Substitutions in an antibody Fv against Plexin-B3

The target was an IPT/TIG domain of human Plexin-B3: PSIDAVEPLTGPPEGGLALTILGSNLGRAFADVQYAVSVASRPCNPEPSLYRTSARIVCVTSPAPNGTTGPVRVAIKSQPPGISSQHFTYQ

The starting binder was an antibody Fv: VH: EVQLVQSGAEVKKPGESLKISCKGSGYTFEAYYLGWVRQMPGKGLEWMGLIDPFDSDTEYSPSFQGQVTISADKSITTAYLQWSSLKASDTAMYYCARDGPSLRGAPGSWGQGTLVTVSS VL: DIVMTQTPLSSPVTLGQPASISCRSSQSLLYSDGKTYLSWLQQRPGQPPRLLIYEVSKRFSGVPDRFSGSGAGTDFTLKISRVEAEDVGVYYCMQTLQRPLTFGGGTKVEIK

A model of the two together, with the target as the first chain:
């Protein structure tokens, strides 16, 4: 997996934000990504209706303490993880 | 900053075609749905439809299905609303709007509007 | 389609006094994720709409805290605690639970 863009880069500590991940090799089917996405080491739950095979994942953020920051990670089985250069911050 | 800049006002006659535009900037264009809203003079707001600029997947309100075409060109970060044959009843303000911060959220960013006047 | 009904159609208020706007949906706006997809928009004279409140009660970025939303199920309320001159305009409720997205008919807030 390769991550080209993450939007937005901030969201509420309560979670529930729709986070868009654009890239390449982001799975061949939704089942590959269903549990593959984390944001600042917290689960981000992918939405199947907005998944675009290999190229786009839209996921809903989980709660995290205010100020938590870190990259987006897409870890597909049997492949090196994609890690975003951009960091997401809960604030 | 997120901006949606629409094309200028149009004065047209019935039967003419028209294509109006909405250019997005300050964000990744294909990351968000973009919708169109009509406001007839002195009236409220009506959702016309939306497009996913990533793959041009579109959905229309039943009231507008077959009446307009929504399209996008992601290479120039621009969405379009077009009519093949305008009617006087198409006289209205038209807004583009980008999805908000949450899944199933209301639009958080709006264009300035394009006034379309169709009269004999 | 989900029908959105607003009352009143017009709400003249004295500066500094509260205003309250009601919105009713023809069906519950509660989704299976536990969230309720009701939003409020403001349209000042001659301007495009702007988002005020989403998910019933969450203020959008830059919206003053004198605006508050409440409600559940099918009945929702927007309140302005102290109306200011800049609050003149038309307010719309909007559901985003299902397509087509639908709006209330609008409530005009004006200074008397």

The site lay across the strands bearing Glu7, Ala18, Thr20, Leu22 and Arg56, and extended to Glu47, Leu50 and Arg52. Binder residues are marked HC (heavy chain) or LC (light chain), and unmarked residues are the target's. Numbering runs sequentially along each chain, not by an antibody scheme. At the start, CDR-H1 lay against Glu7, Thr20 and Leu22, CDR-H2 met the two arginines, and CDR-H3 reached Ala18 and Glu47. All structures and binding effects here came from computation, not experiment.

1. With asparagine in place of HC Tyr27, the binder's predicted hold on the target was far weaker. This CDR-H1 tyrosine had only grazed Glu7, yet without it the complex could not be modelled reliably. Its ring may have mattered more as a support for the loop than as a contact.

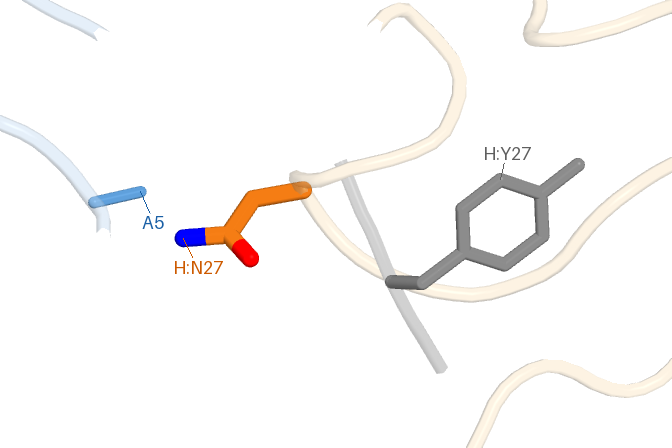
Asparagine (orange) in place of HC Tyr27 (gray), with target Ala5 (blue) and the old binder superposed on the new pose. These views use one predicted model apiece and draw its polar contacts as dashes; the text goes by what most predictions agree on, which may be fewer bonds.

2. Modelling suggested that, with phenylalanine in place of HC Thr28, the binder lost affinity. The threonine had hydrogen-bonded to Glu7 through backbone and side chain, whereas the ring rested against Ala5 and Glu7. HC Ala31 gained packing with Glu7 and HC Tyr32 a hydrogen bond to it, apparently too little to compensate.

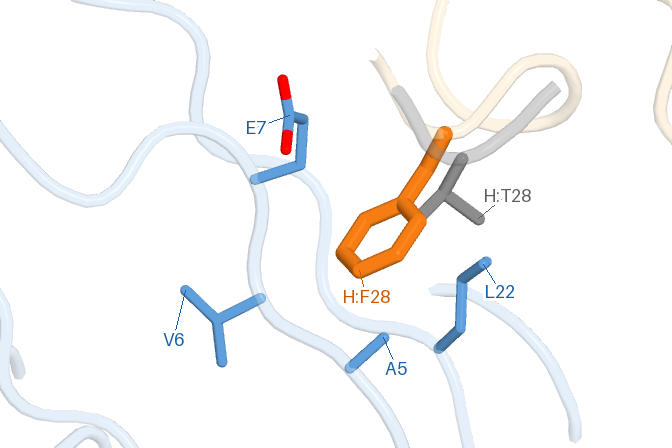
Phenylalanine in place of HC Thr28, with target Ala5, Val6, Glu7 and Leu22.

3. Asparagine in place of LC Lys35 was expected to weaken binding slightly. The CDR-L1 lysine had just brushed Gly16, and the shorter asparagine made no lasting contact, although HC Leu103 picked up Leu50. The small effect was consistent with a peripheral position.

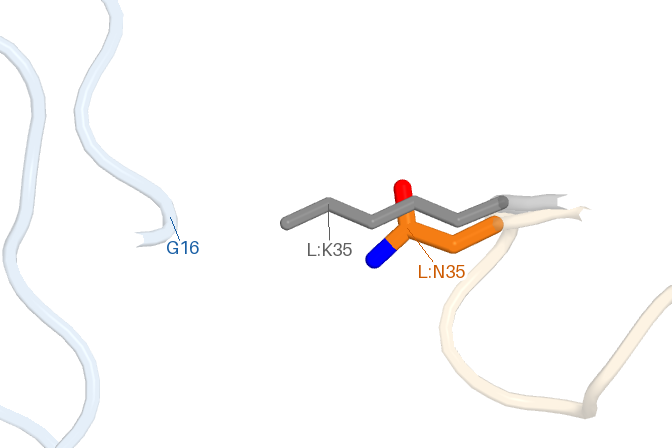
Asparagine in place of LC Lys35, with target Gly16.

4. In the modelled complex, valine in place of HC Pro101 was an affinity-reducing change. The proline had made a main-chain hydrogen bond with the backbone of Ala18, while the variant's placement was uncertain. Proline's restricted geometry probably helped hold CDR-H3 against that strand.

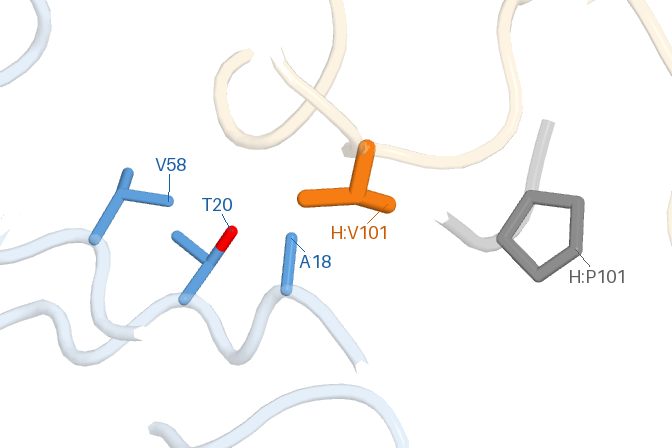
Valine in place of HC Pro101, superposed, with target Ala18, Thr20 and Val58.

5. With glutamate in place of HC Tyr32, the computed hold on the target was much weaker. The tyrosine had lain against Glu7, and no convincing binding mode survived its replacement. The likely trouble was losing an aromatic surface while bringing one carboxylate near another.

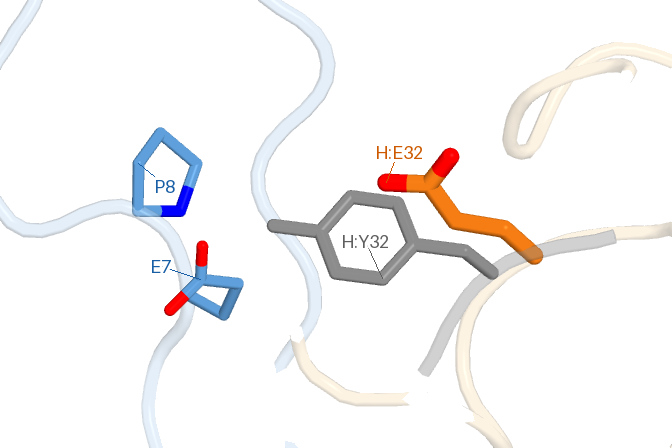
Glutamate in place of HC Tyr32, with target Glu7 and Pro8.

6. Modelling suggested that, with leucine in place of HC Ser102, the binder retained about the same affinity. The serine had skimmed Gly16 and Ala18, and the leucine settled against Ala18. HC Pro101 gained packing with Ala18 and Val58, and HC Tyr32 a hydrogen bond to Glu7, but HC Leu103 let go of Ala18 and Glu47. The changes seemed to cancel, and the starting design remained the current lead.

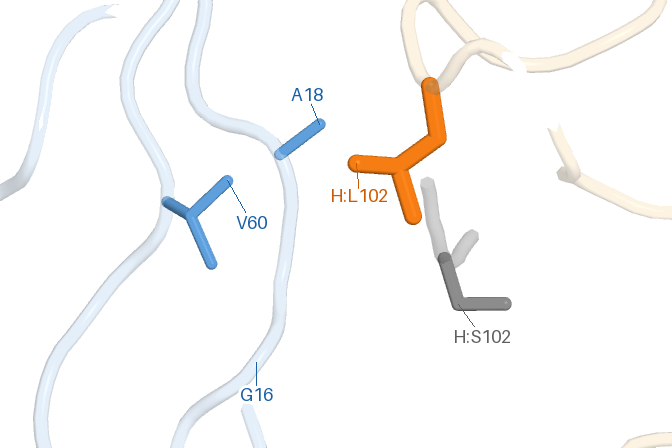
Leucine in place of HC Ser102, superposed, with target Gly16, Ala18 and Val60.

7. Asparagine in place of HC Tyr32 was expected to weaken binding. The packing against Glu7 disappeared, and the amide found no stable partner on the target. Since this neutral residue also cost something, though less than glutamate, the ring itself probably mattered, with negative charge an added penalty.

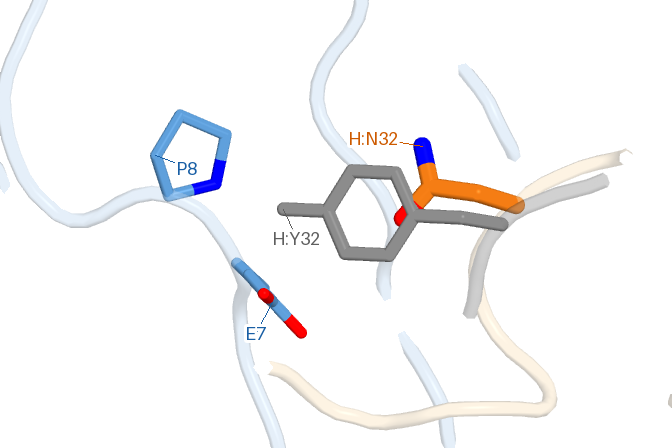
Asparagine in place of HC Tyr32, with target Glu7 and Pro8.

8. In the modelled complex, isoleucine in place of HC Thr28 was an affinity-enhancing change, and the variant became the current lead. Packing against Glu7 replaced the threonine's hydrogen bonds, and HC Tyr32 now hydrogen-bonded to that glutamate. The same bond had appeared in steps 2 and 6, so it could hardly be the whole explanation. Isoleucine, beta-branched like threonine, may have added nonpolar surface in a shape that fitted better than phenylalanine's.

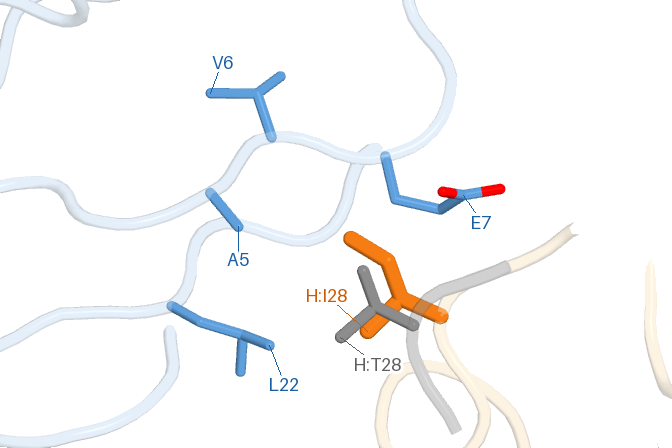
Isoleucine in place of HC Thr28, with target Ala5, Val6, Glu7 and Leu22.

9. With aspartate in place of HC Pro101, the predicted hold was weaker than that of the current lead. The main-chain bond to Ala18 persisted, so the contacts did not explain the loss. As with valine, a less constrained loop was a plausible cause.

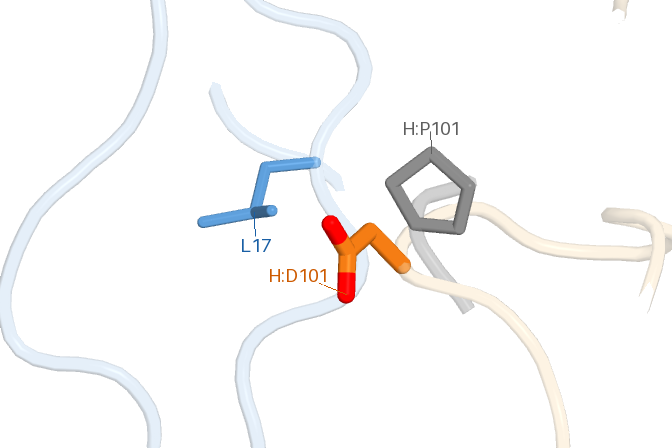
Aspartate in place of HC Pro101, with target Leu17.

10. Modelling suggested that, with aspartate in place of HC Phe54, the binder lost a great deal of affinity. This CDR-H2 ring had nestled among Leu22, Arg52, Ala55 and Arg56, and the variant could not be placed with any certainty. Despite its two positive charges, the patch seemed to need a broad nonpolar face here, which arginine side chains can also lie against.

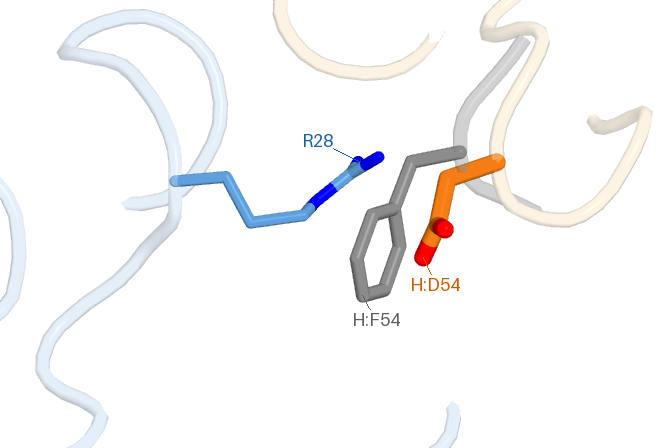
Aspartate in place of HC Phe54, superposed, with target Arg28.

11. Phenylalanine in place of HC Glu30 was expected to weaken binding greatly. The backbone hydrogen bond to Arg56 remained, and both the new ring and HC Ile28 gained contact with Leu22. However, HC Phe54 lost Leu22 and Ala55, and HC Tyr32 lost its bond to Glu7. The added ring may have crowded HC Phe54 out of its seat.

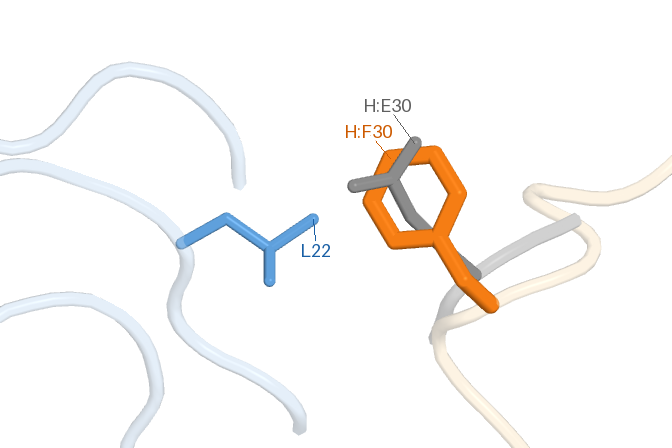
Phenylalanine in place of HC Glu30, with target Leu22.

12. In the modelled complex, leucine in place of HC Gly100 was a slightly affinity-enhancing change, and it joined HC Ile28 in the current lead. Neither glycine nor leucine touched the target consistently, but neighbouring HC Pro101 now leaned on Pro8 and Leu17. The benefit was presumably indirect, through a stiffer or shifted CDR-H3.

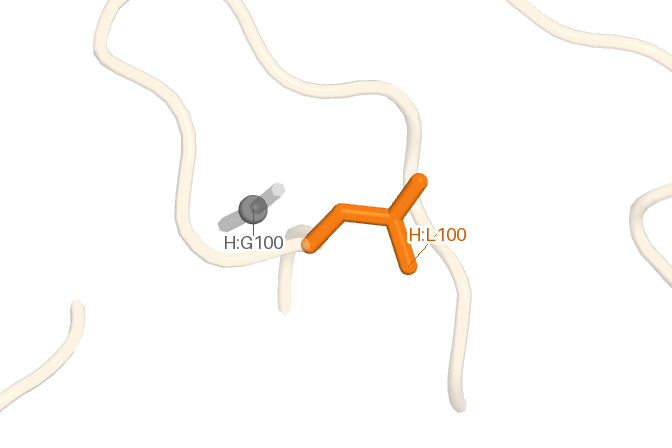
Leucine in place of HC Gly100, with no target residue near enough to draw.

13. With aspartate in place of HC Pro101, this time beside HC Leu100, the computed hold was far weaker. The proline had been supplying both the Ala18 backbone bond and the packing with Pro8 and Leu17, and the variant had no well-defined pose. The penalty exceeded that in step 9, perhaps because there was now a nonpolar contact to lose as well.

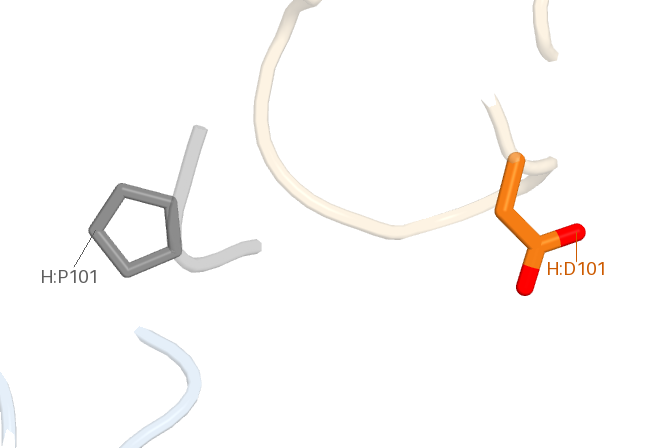
Aspartate in place of HC Pro101, superposed, with no target residue near enough to draw.

14. Modelling suggested that, with tryptophan in place of HC Phe54, the binder lost affinity. The indole kept the contacts with Arg52, Ala55 and Arg56 but gave up Leu22. It was tolerated better than aspartate had been, yet the larger ring apparently fitted less well than phenylalanine.

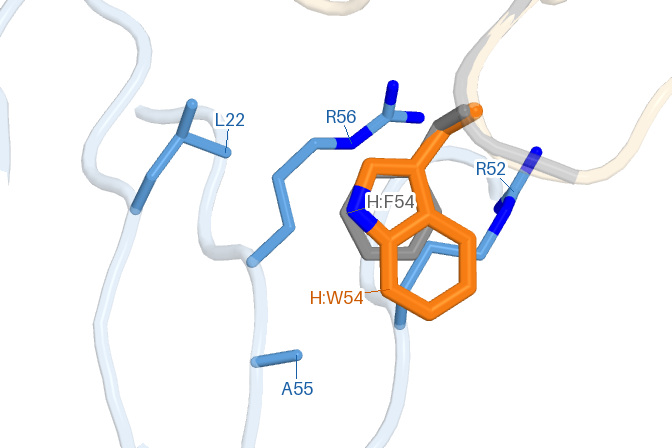
Tryptophan in place of HC Phe54, with target Leu22, Arg52, Ala55 and Arg56.

15. Lysine in place of HC Asp57 was expected to improve binding, and it was carried forward. In the preceding lead, this CDR-H2 aspartate had formed a salt bridge with Arg52, whereas the lysine put a positive charge near that arginine. These contacts did not account for the gain. HC Asp52 and HC Asp55 still paired with Arg52, so a third carboxylate may have been dispensable.

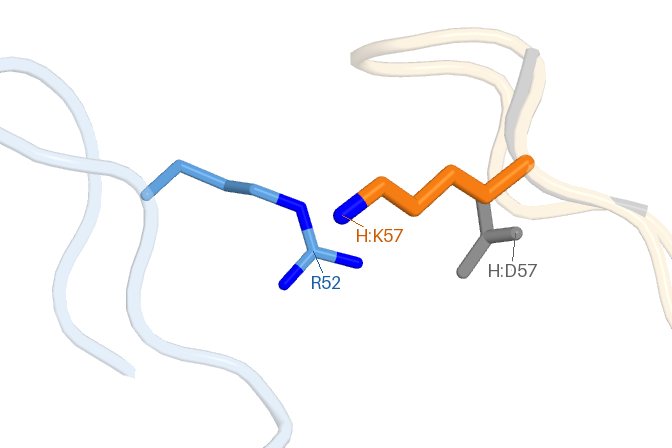
Lysine in place of HC Asp57, with target Arg52.

The best design combined HC Ile28, HC Leu100 and HC Lys57. It was predicted to bind far better than the starting Fv, through a confidently modelled interface.

Its sequence was: VH: EVQLVQSGAEVKKPGESLKISCKGSGYIFEAYYLGWVRQMPGKGLEWMGLIDPFDSKTEYSPSFQGQVTISADKSITTAYLQWSSLKASDTAMYYCARDLPSLRGAPGSWGQGTLVTVSS VL: DIVMTQTPLSSPVTLGQPASISCRSSQSLLYSDGKTYLSWLQQRPGQPPRLLIYEVSKRFSGVPDRFSGSGAGTDFTLKISRVEAEDVGVYYCMQTLQRPLTFGGGTKVEIK

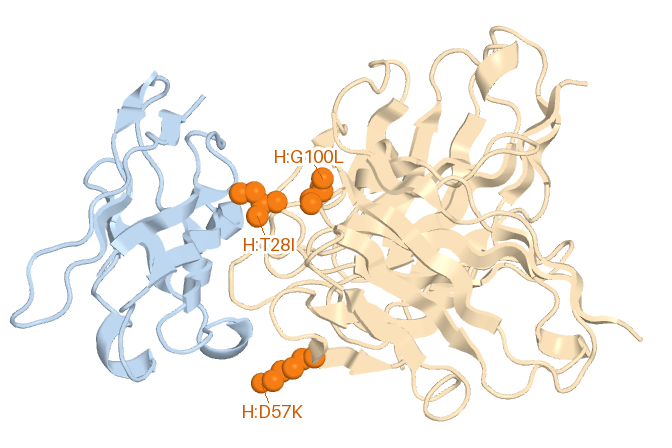
The final complex, with the target pale blue, the binder pale orange and the substituted side chains as orange spheres.

The predictions favored an interface carried by the heavy-chain loops. In CDR-H2, phenylalanine suited HC position 54, spanning Leu22, Ala55 and both arginines, while HC Asp52 and HC Asp55 supplied the salt bridges. Lysine was preferred to aspartate at HC position 57, for unclear reasons. In CDR-H1, Glu7 was best met by a branched aliphatic side chain at HC position 28 and tyrosine at HC position 32, with HC Glu30 and HC Ala31 making backbone bonds to Arg56 and Thr20, respectively. In CDR-H3, the models favored proline at HC position 101 against Pro8, Leu17 and Ala18, helped slightly by leucine just before it.

The same predictions argued against small polar or acidic replacements for HC Tyr27, HC Tyr32 and HC Phe54, against giving up HC Pro101, and against extra aromatic bulk at HC positions 28, 30 and 54. New contacts brought no predicted benefit when they displaced a neighbour's packing.